# A nanobody against a Mollicutes tRNA deaminase

The target is tRNA(adenine(34)) deaminase from Mollicutes, an enzyme that converts adenosine to inosine in tRNA anticodons.

Target sequence: MKEFDEILEILIQEAKKALINHDIPVSACIIDQNNNIISLSYNTNQKEKSISNHAEINVVNNVIKKLDNLNLTNYKLISTLEPCQMCYAAISYSKIRDIYYLLDSIKFGITNKYSINDININLVQIKNRKKQEEYHKILNNFFCKKR

Starting nanobody: QVQLQESGGGLVQAGGSLTLSCAVSGLTEGILQMGWFRQAPGKEREFVAAITVIIGKTYYTDSVKGRFTISRDNAKNTVFLQMNSLKPEDTAVYYCAASRSIGVSEERIQRLPYYWGQGTQVTVSS

Here is the predicted structure of the unmutated complex.
């Protein structure tokens, strides 16, 4: 995936929707083989009072329901933040093999790095310094205000 | 499940202007991109303009750039096409379109799955 600039802009704006409910501003989308966004969501943990309602899980479940198919092999996931262990497992059960993210979780969790060697999943950080800086400001502002 | 209702079509002299509008109703949650297509007599339906709901980015086919403007209102799910400097070759049935997907290029936008309106006739006389 080379020209993610517009997709990243869409994701950053979607992530801001989580702020209304005091959710961590994270978003995700699922794209098809033509790079069309077919599902887009944000973090709804606080909104729905549900531990599992992360952006990544929301988009996976939405696409499964719309396609009436648990197998998303031909689809890719893009998130603003590196998926946590729970989200990564849910994504892998859907057979998605490509996961892209803008910021790693190290910047917001000191030693939250996971190595996954036994599955065929390609986990790639998108190299876009401008969008990474833009998104980092949103995350930093959220965590500073919670104080 | 999604209903699209166009209005604003009609007969206009070359060089004139029209504004088309499209009200979107029904199960509108999850509409991510809206647009306009047109079909002239004996031709295939062709892309005219689109707008990405969340970011407001617009796309236009080359033949209408600088003359047509797509926009949407604050009430969401209503889209407009301002058509200026109309030419006889703009004569067509104009269709409003809505998608639960987003294409990030003109080529991709043209091939999205759409809900379609009934169409409104625009006739430009010379």
């Amino acid at each position: 995936m080379k020209e993610f600039d517009e997709i990243l802009e869409i994701l950053i704006q979607e992530a801001k929707k989580a702020l209304i409910n005091h959710d961590i501003p994270v978003s995700a989308c699922i794209i098809d083989q033509n790079n069309n966004i077919i599902s887009l969501s944000y973090n709804t943990n606080q909104k729905e009072k549900s531990i599992s309602n992360h952006a990544e899980i929301n988009v996976v479940n939405n696409v499964i329901k719309k396609l009436d198919n648990l197998n998303l092999t031909n689809y890719k996931l893009i998130s603003t933040l590196e998926p946590c262990q729970m989200c990564y497992a849910a994504i892998s059960y859907s057979k998605i093999r490509d996961i892209y993210y803008l910021l790693d979780s190290i910047k917001f969790g000191i030693t939250n790095k996971y190595s996954i060697n036994d599955i065929n999943i390609n986990l790639v950080q998108i190299k876009n310094r401008k969008k990474q800086e833009e998104y980092h400001k949103i995350l930093n502002n959220f965590f500073c205000k919670k104080r | 499940q999604v209903q699209l209702q166009e209005s604003g079509g009609g007969l206009v002299q070359a060089g004139g202007s029209l504004t088309l509008s499209c009200a979107v109703s029904g199960l509108t949650e999850g509409i991510l991109q809206m647009g306009w297509f047109r079909q002239a007599p004996g031709k295939e339906r062709e892309f005219v303009a689109a707008i990405t709901v969340i970011i407001g980015k617009t796309y236009y086919t080359d033949s209408v750039k600088g003359r047509f403007t797509i926009s949407r209102d604050n009430a969401k799910n209503t889209v407009f096409l301002q058509m200026n400097s109309l030419k006889p070759e703009d004569t067509a049935v104009y269709y409003c379109a809505a998608s639960r997907s987003i294409g990030v290029s003109e080529e991709r936008i043209q091939r999205l799955p759409y809900y379609w309106g009934q169409g409104t006739q625009v006739t430009v006389s010379s």

The site combines a helical face (target E6, E9, I10, Q13, E14 and K17) with a strand (N36, I37, I38 and L40), loop residue N34 and nearby helical K66. Numbering runs sequentially along each chain, without an antibody scheme.

Every structure and every effect on binding here comes from a computational model, not from measurement. Each trial mutates the template, the best nanobody so far.

## The loops along the target strand

Trial 1. What do L32I and R100Y do together? Binder L32, in CDR1, rests on target L40, while R100, in CDR3, grazes target I37, I38 and K66.

Prediction: The variant ranks far worse. The model cannot place it reliably, so contacts cannot tell us whether the altered branching or the aromatic ring is responsible.

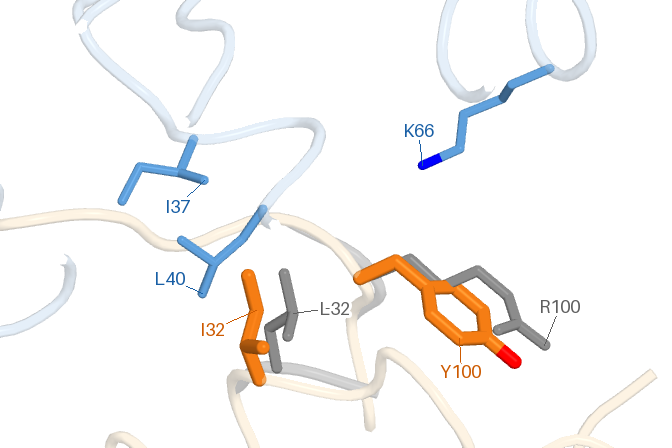
R100Y and L32I near target I37, L40 and K66, with old side chains gray, new ones orange and target residues blue. These views use one predicted model apiece and draw its polar contacts as dashes; a bond that most other predictions lack is treated as absent in the text.

Trial 2. How about T52A, S101V and R108M? In CDR2, T52 brushes target E6 and I10. In CDR3, S101 lies against target I38, and R108 hydrogen-bonds to the backbone of target N34.

Prediction: Predicted affinity decreases sharply, and the binding mode is uncertain. All three mutations remove polar groups, but we cannot tell which loss, if any, matters.

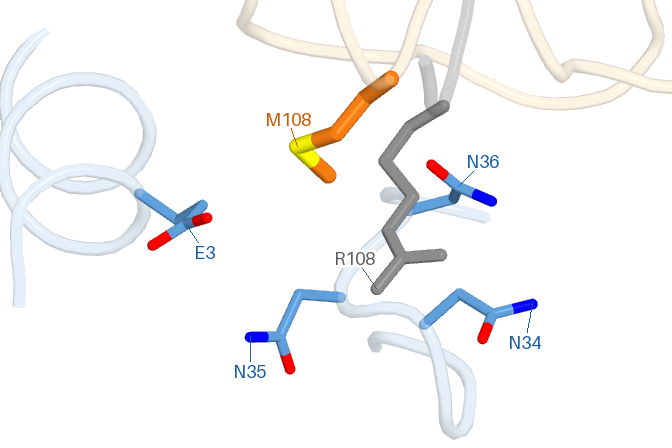
R108M with target E3, N34, N35 and N36.

## Contacts with target E6 and N34

Trial 3. What happens with Y59S and R108K? Binder Y59 hydrogen-bonds to target E6, and R108 to the target's N34 backbone.

Prediction: The ranking is essentially unchanged, so the template stays. S59 makes no lasting contact, while K108 keeps the backbone bond and forms a salt bridge with target E3. Either the tyrosine contributes little or the lysine compensates.

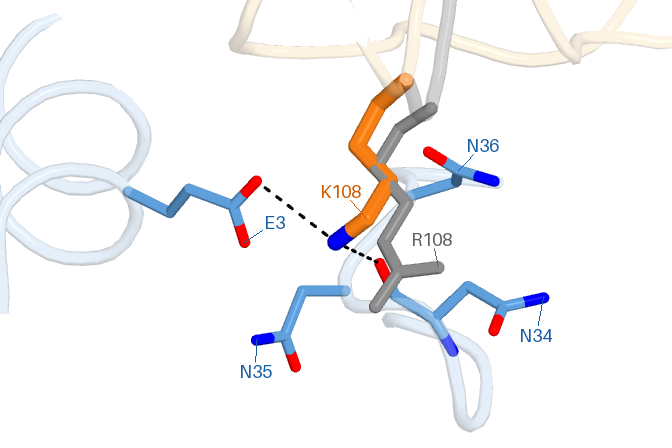
R108K with target E3, N34, N35 and N36.

Trial 4. And if the same E6 and N34 partners become Y59N and R108L?

Prediction: This pair ranks worse. N59 loses touch with the target, as serine did. L108 lies against target N34 and N36 but has no side-chain hydrogen-bond donor. The comparison with trial 3 suggests that the missing N34 bond is the cost.

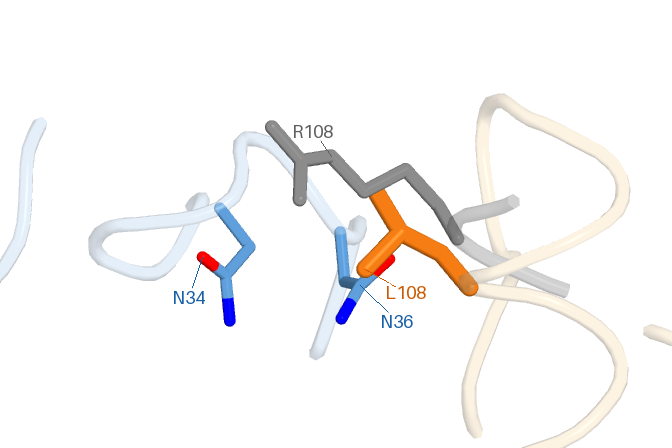
R108L with target N34 and N36.

Trial 5. What comes of R100N and V104R in CDR3? R100 skims the target strand and K66, and V104 sits against target E6.

Prediction: A large decrease in predicted affinity follows. N100 only brushes target I38 and K66. R104 forms a salt bridge with E6 and bonds to the target's N35 backbone, and binder E29 gains bonds to target Y42 and K47. However, binder I55 loses Q13, R108 loses its N34 bond and L112 loses N36. The nanobody seems to shift, trading established contacts for less useful ones.

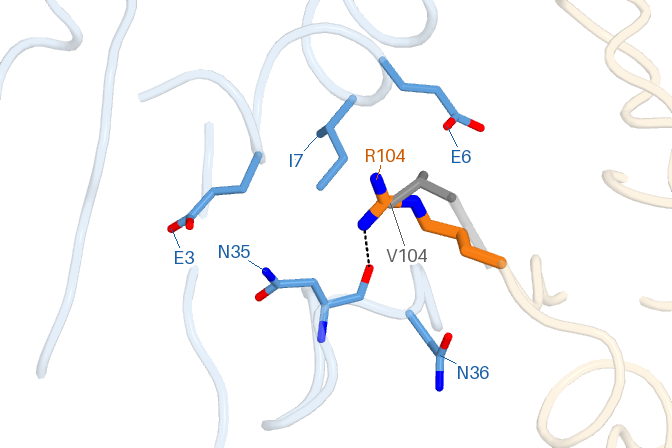
V104R with target E3, E6, I7, N35 and N36.

## The helical face and the neighboring strand

Trial 6. Where do I55T and G103L take us? I55, in CDR2, covers target E6, E9, I10 and Q13. G103, in CDR3, just reaches target N36.

Prediction: The design ranks much worse, with no dependable placement. Leucine may crowd a spot suited to glycine's small size and flexibility, though this trial cannot separate the two mutations.

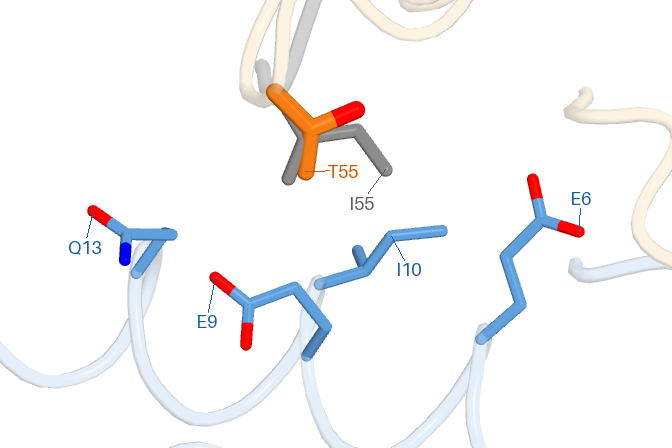
I55T with target E6, E9, I10 and Q13.

Trial 7. What about I54Y, I55M and R100Q? Binder I54 contacts target I10 and Q13, beside I55 on the helix, while R100 lightly touches the strand.

Prediction: Predicted affinity decreases steeply, and no trustworthy complex emerges. Tyrosine may be too bulky against the helix, but either companion could also contribute.

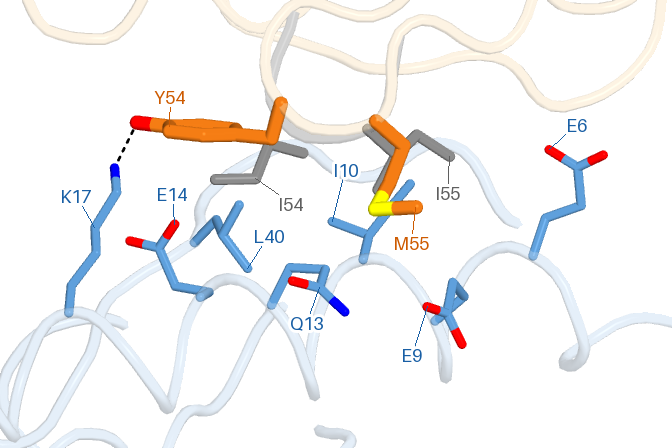
I55M and I54Y with target E6, E9, I10, Q13, E14, K17 and L40.

Trial 8. Does L112I matter? This CDR3 leucine leans on target N36.

Prediction: The variant ranks about level with the template and is not kept. I112 also contacts N36, suggesting that this spot accepts either branching pattern.

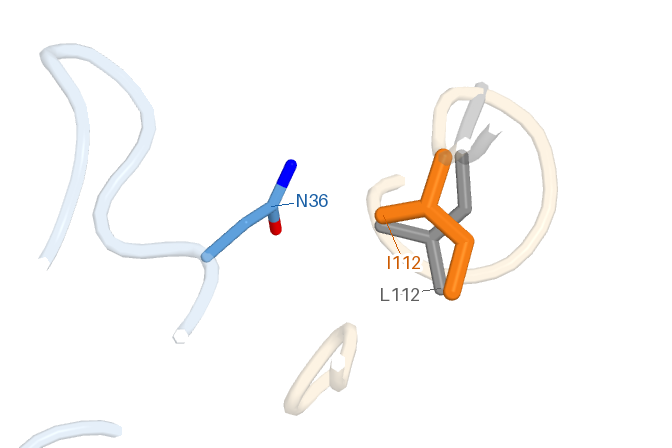
L112I with target N36.

Trial 9. What does T52I do alone? The binder's threonine makes only glancing contact with target E6 and I10.

Prediction: Predicted affinity increases, and T52I enters the template. I52 now rests against target I10. Replacing a hydroxyl with a larger hydrocarbon group probably covers this hydrophobic residue more fully.

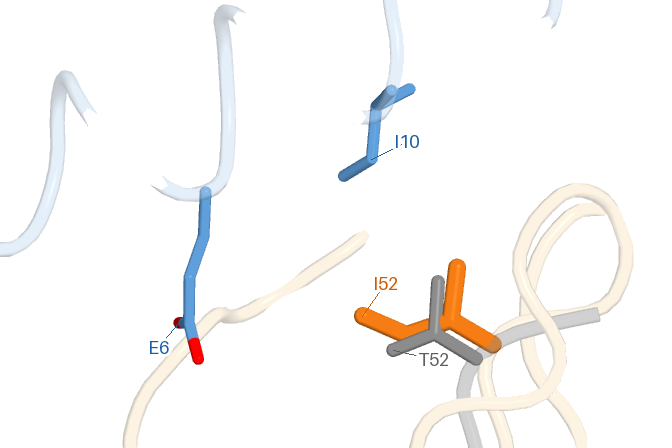
T52I with target E6 and I10.

## The margins of the site

Trial 10. How do L32N and R108M fare? L32 contacts target L40. In this template, R108 forms a salt bridge with target E3, bonds to the N34 backbone and lies against N34 and N36.

Prediction: They rank worse. N32 scarcely reaches L40, and binder I55 loses Q13. M108 stays against N34 and N36 but forms neither polar bond. A polar group now faces a leucine and a nonpolar one faces a backbone, and either mismatch could explain the decline.

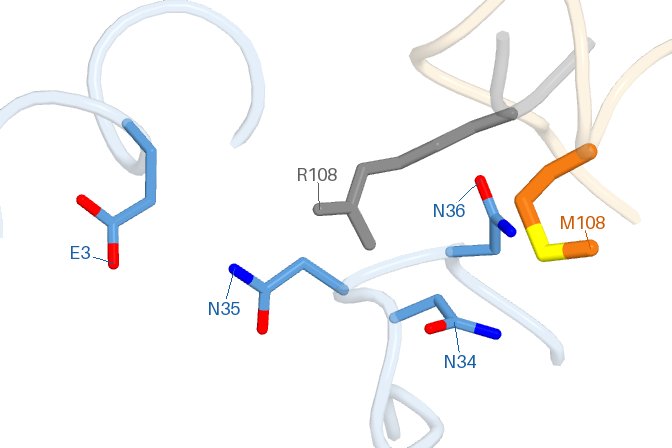
R108M with target E3, N34, N35 and N36.

Trial 11. What follows from I55T, S105T and E106T? I55 now touches target E9, I10 and Q13, whereas CDR3 residues S105 and E106 have no consistent partner.

Prediction: The trio ranks better, and all three mutations join the template. T55 keeps the same helix contacts, T105 meets target E3, and T106 stays free. The binder's Y59 bond to E6 and R108 salt bridge with E3 disappear, so neither looks essential. Removing E106's charge may help near an acidic helix, but no mutation is isolated. Since T55 is tolerated here, G103L becomes the likelier cause in trial 6.

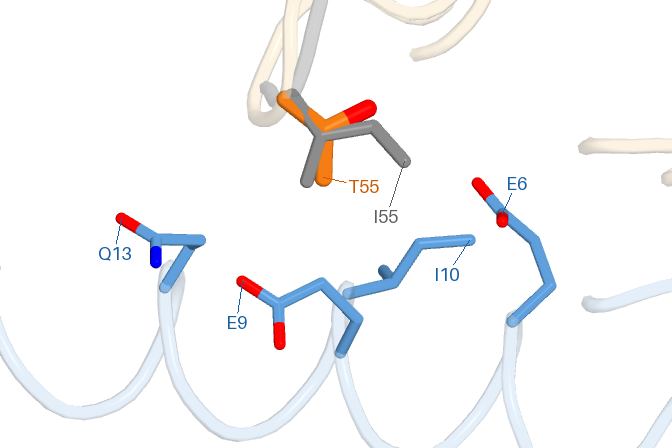
I55T with target E6, E9, I10 and Q13.

## CDR3 at the strand, CDR2 at the helix

Trial 12. What is the effect of S101R? The binder's serine now sits lightly against target I37, I38 and K66.

Prediction: Predicted affinity decreases greatly, although R101 lies against I38. The contacts alone do not explain this. A long, positive side chain may be poorly accommodated beside target K66.

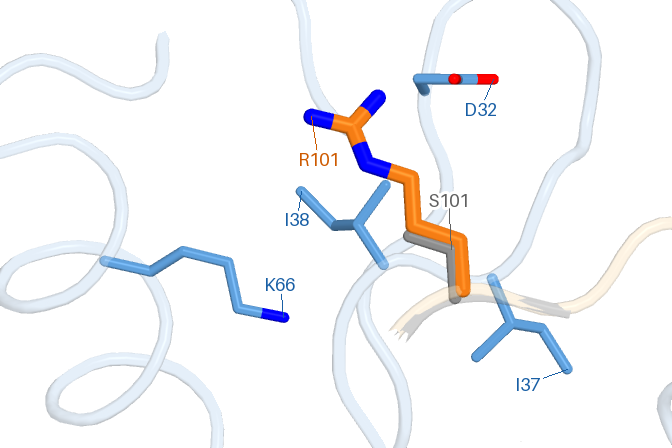
S101R with target D32, I37, I38 and K66.

Trial 13. What if we make I54F and I102F? I54 now spans target I10, Q13, E14 and K17. I102, in CDR3, nestles against target I10 and I37, and its backbone hydrogen-bonds to that of I37.

Prediction: The variant ranks far worse, and the model finds no convincing arrangement. Rigid rings may not fit where the isoleucines do. That would agree with I54Y in trial 7, though neither trial tests a ring alone.

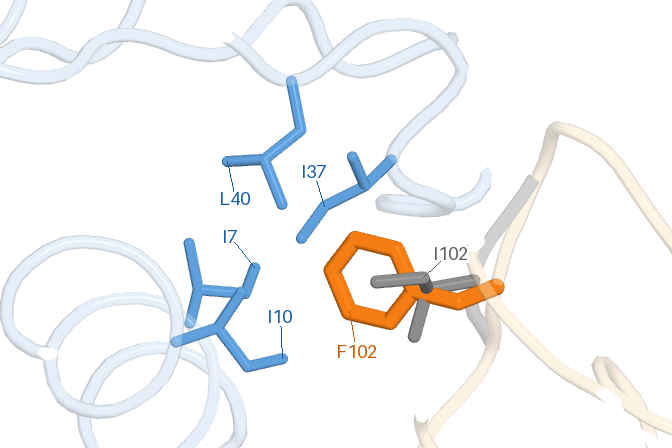
I102F, laid onto the template's pose, with target I7, I10, I37 and L40.

Trial 14. And S101N with I102P? S101 borders target I37, I38 and K66, while I102 supplies the backbone pairing with I37.

Prediction: There is a large decrease in predicted affinity, with the pose unresolved. Proline lacks a backbone NH and restricts the loop, so it may disrupt that pairing. Asparagine could contribute too, since every larger residue tried at 101 appears in a much poorer design.

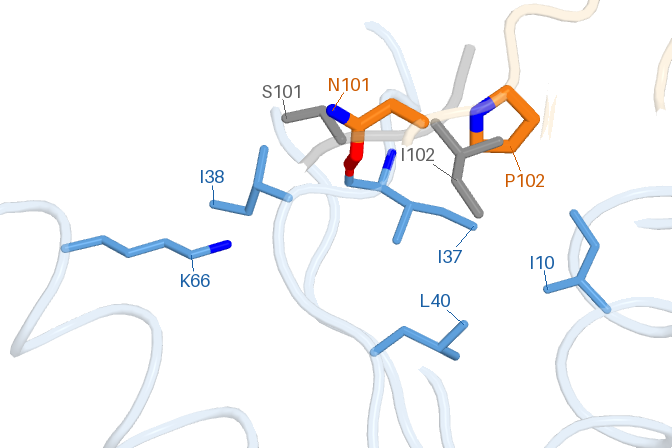
I102P and S101N with target I10, I37, I38, L40 and K66.

Trial 15. What do we get from I54V and R108N? I54 reaches along the target helix from I10 to K17. R108 bonds to the target's N34 backbone and lies against N34 and N36.

Prediction: The pair ranks better and becomes the template. V54 keeps I10, Q13 and E14 but gives up K17. N108 preserves the N34 backbone bond and adds a hydrogen bond to N36. Its short amide plausibly suits these polar neighbors, though the valine may share the credit.

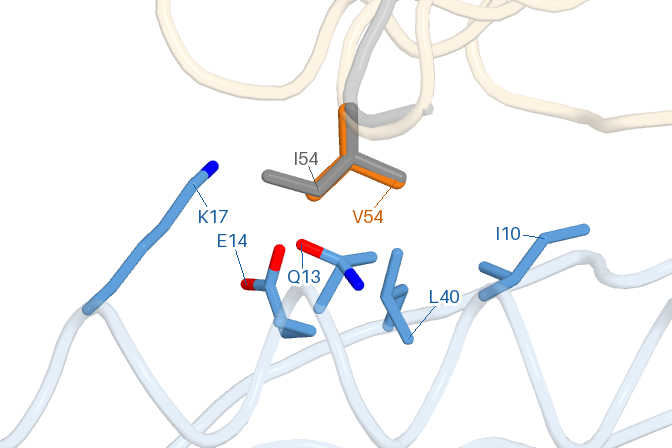
I54V with target I10, Q13, E14, K17 and L40.

## What the target asks of a binder

The best design overall carries T52I, I54V, I55T, S105T, E106T and R108N. It ranks far better than the starting nanobody, and its interface is modelled with confidence.

Final nanobody: QVQLQESGGGLVQAGGSLTLSCAVSGLTEGILQMGWFRQAPGKEREFVAAIIVVTGKTYYTDSVKGRFTISRDNAKNTVFLQMNSLKPEDTAVYYCAASRSIGVTTENIQRLPYYWGQGTQVTVSS

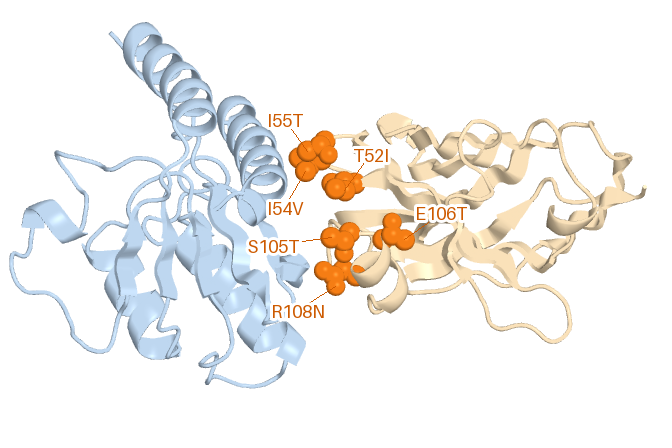
The whole final complex, with the target pale blue, the binder pale orange and side chains that differ from the start as orange spheres.

The predictions favor compact, branched side chains around target I10, supplied by binder I52, V54, T55 and I102. Of these, only I52 shows a benefit in isolation. I102 also pairs with the backbone of target I37, beside the small binder residues G103 and S101, the latter now hydrogen-bonded to target K66.

At binder 108, they favor a hydrogen-bond donor for the target's N34 backbone, with asparagine also bonding to N36. Leucine or isoleucine serves at 112. The final design also keeps binder L32 against target L40, V104 and a salt-bridging K57 against E6, and a backbone bond from R100 to K66.

The clearest thing to avoid is arginine at 101. On evidence from combined mutations, the predictions also disfavor aromatic rings at 54 and 102, proline at 102, bulk at 103 and nonpolar side chains at 108. An added salt bridge, as at 104, is no assurance of higher predicted affinity when established contacts are lost.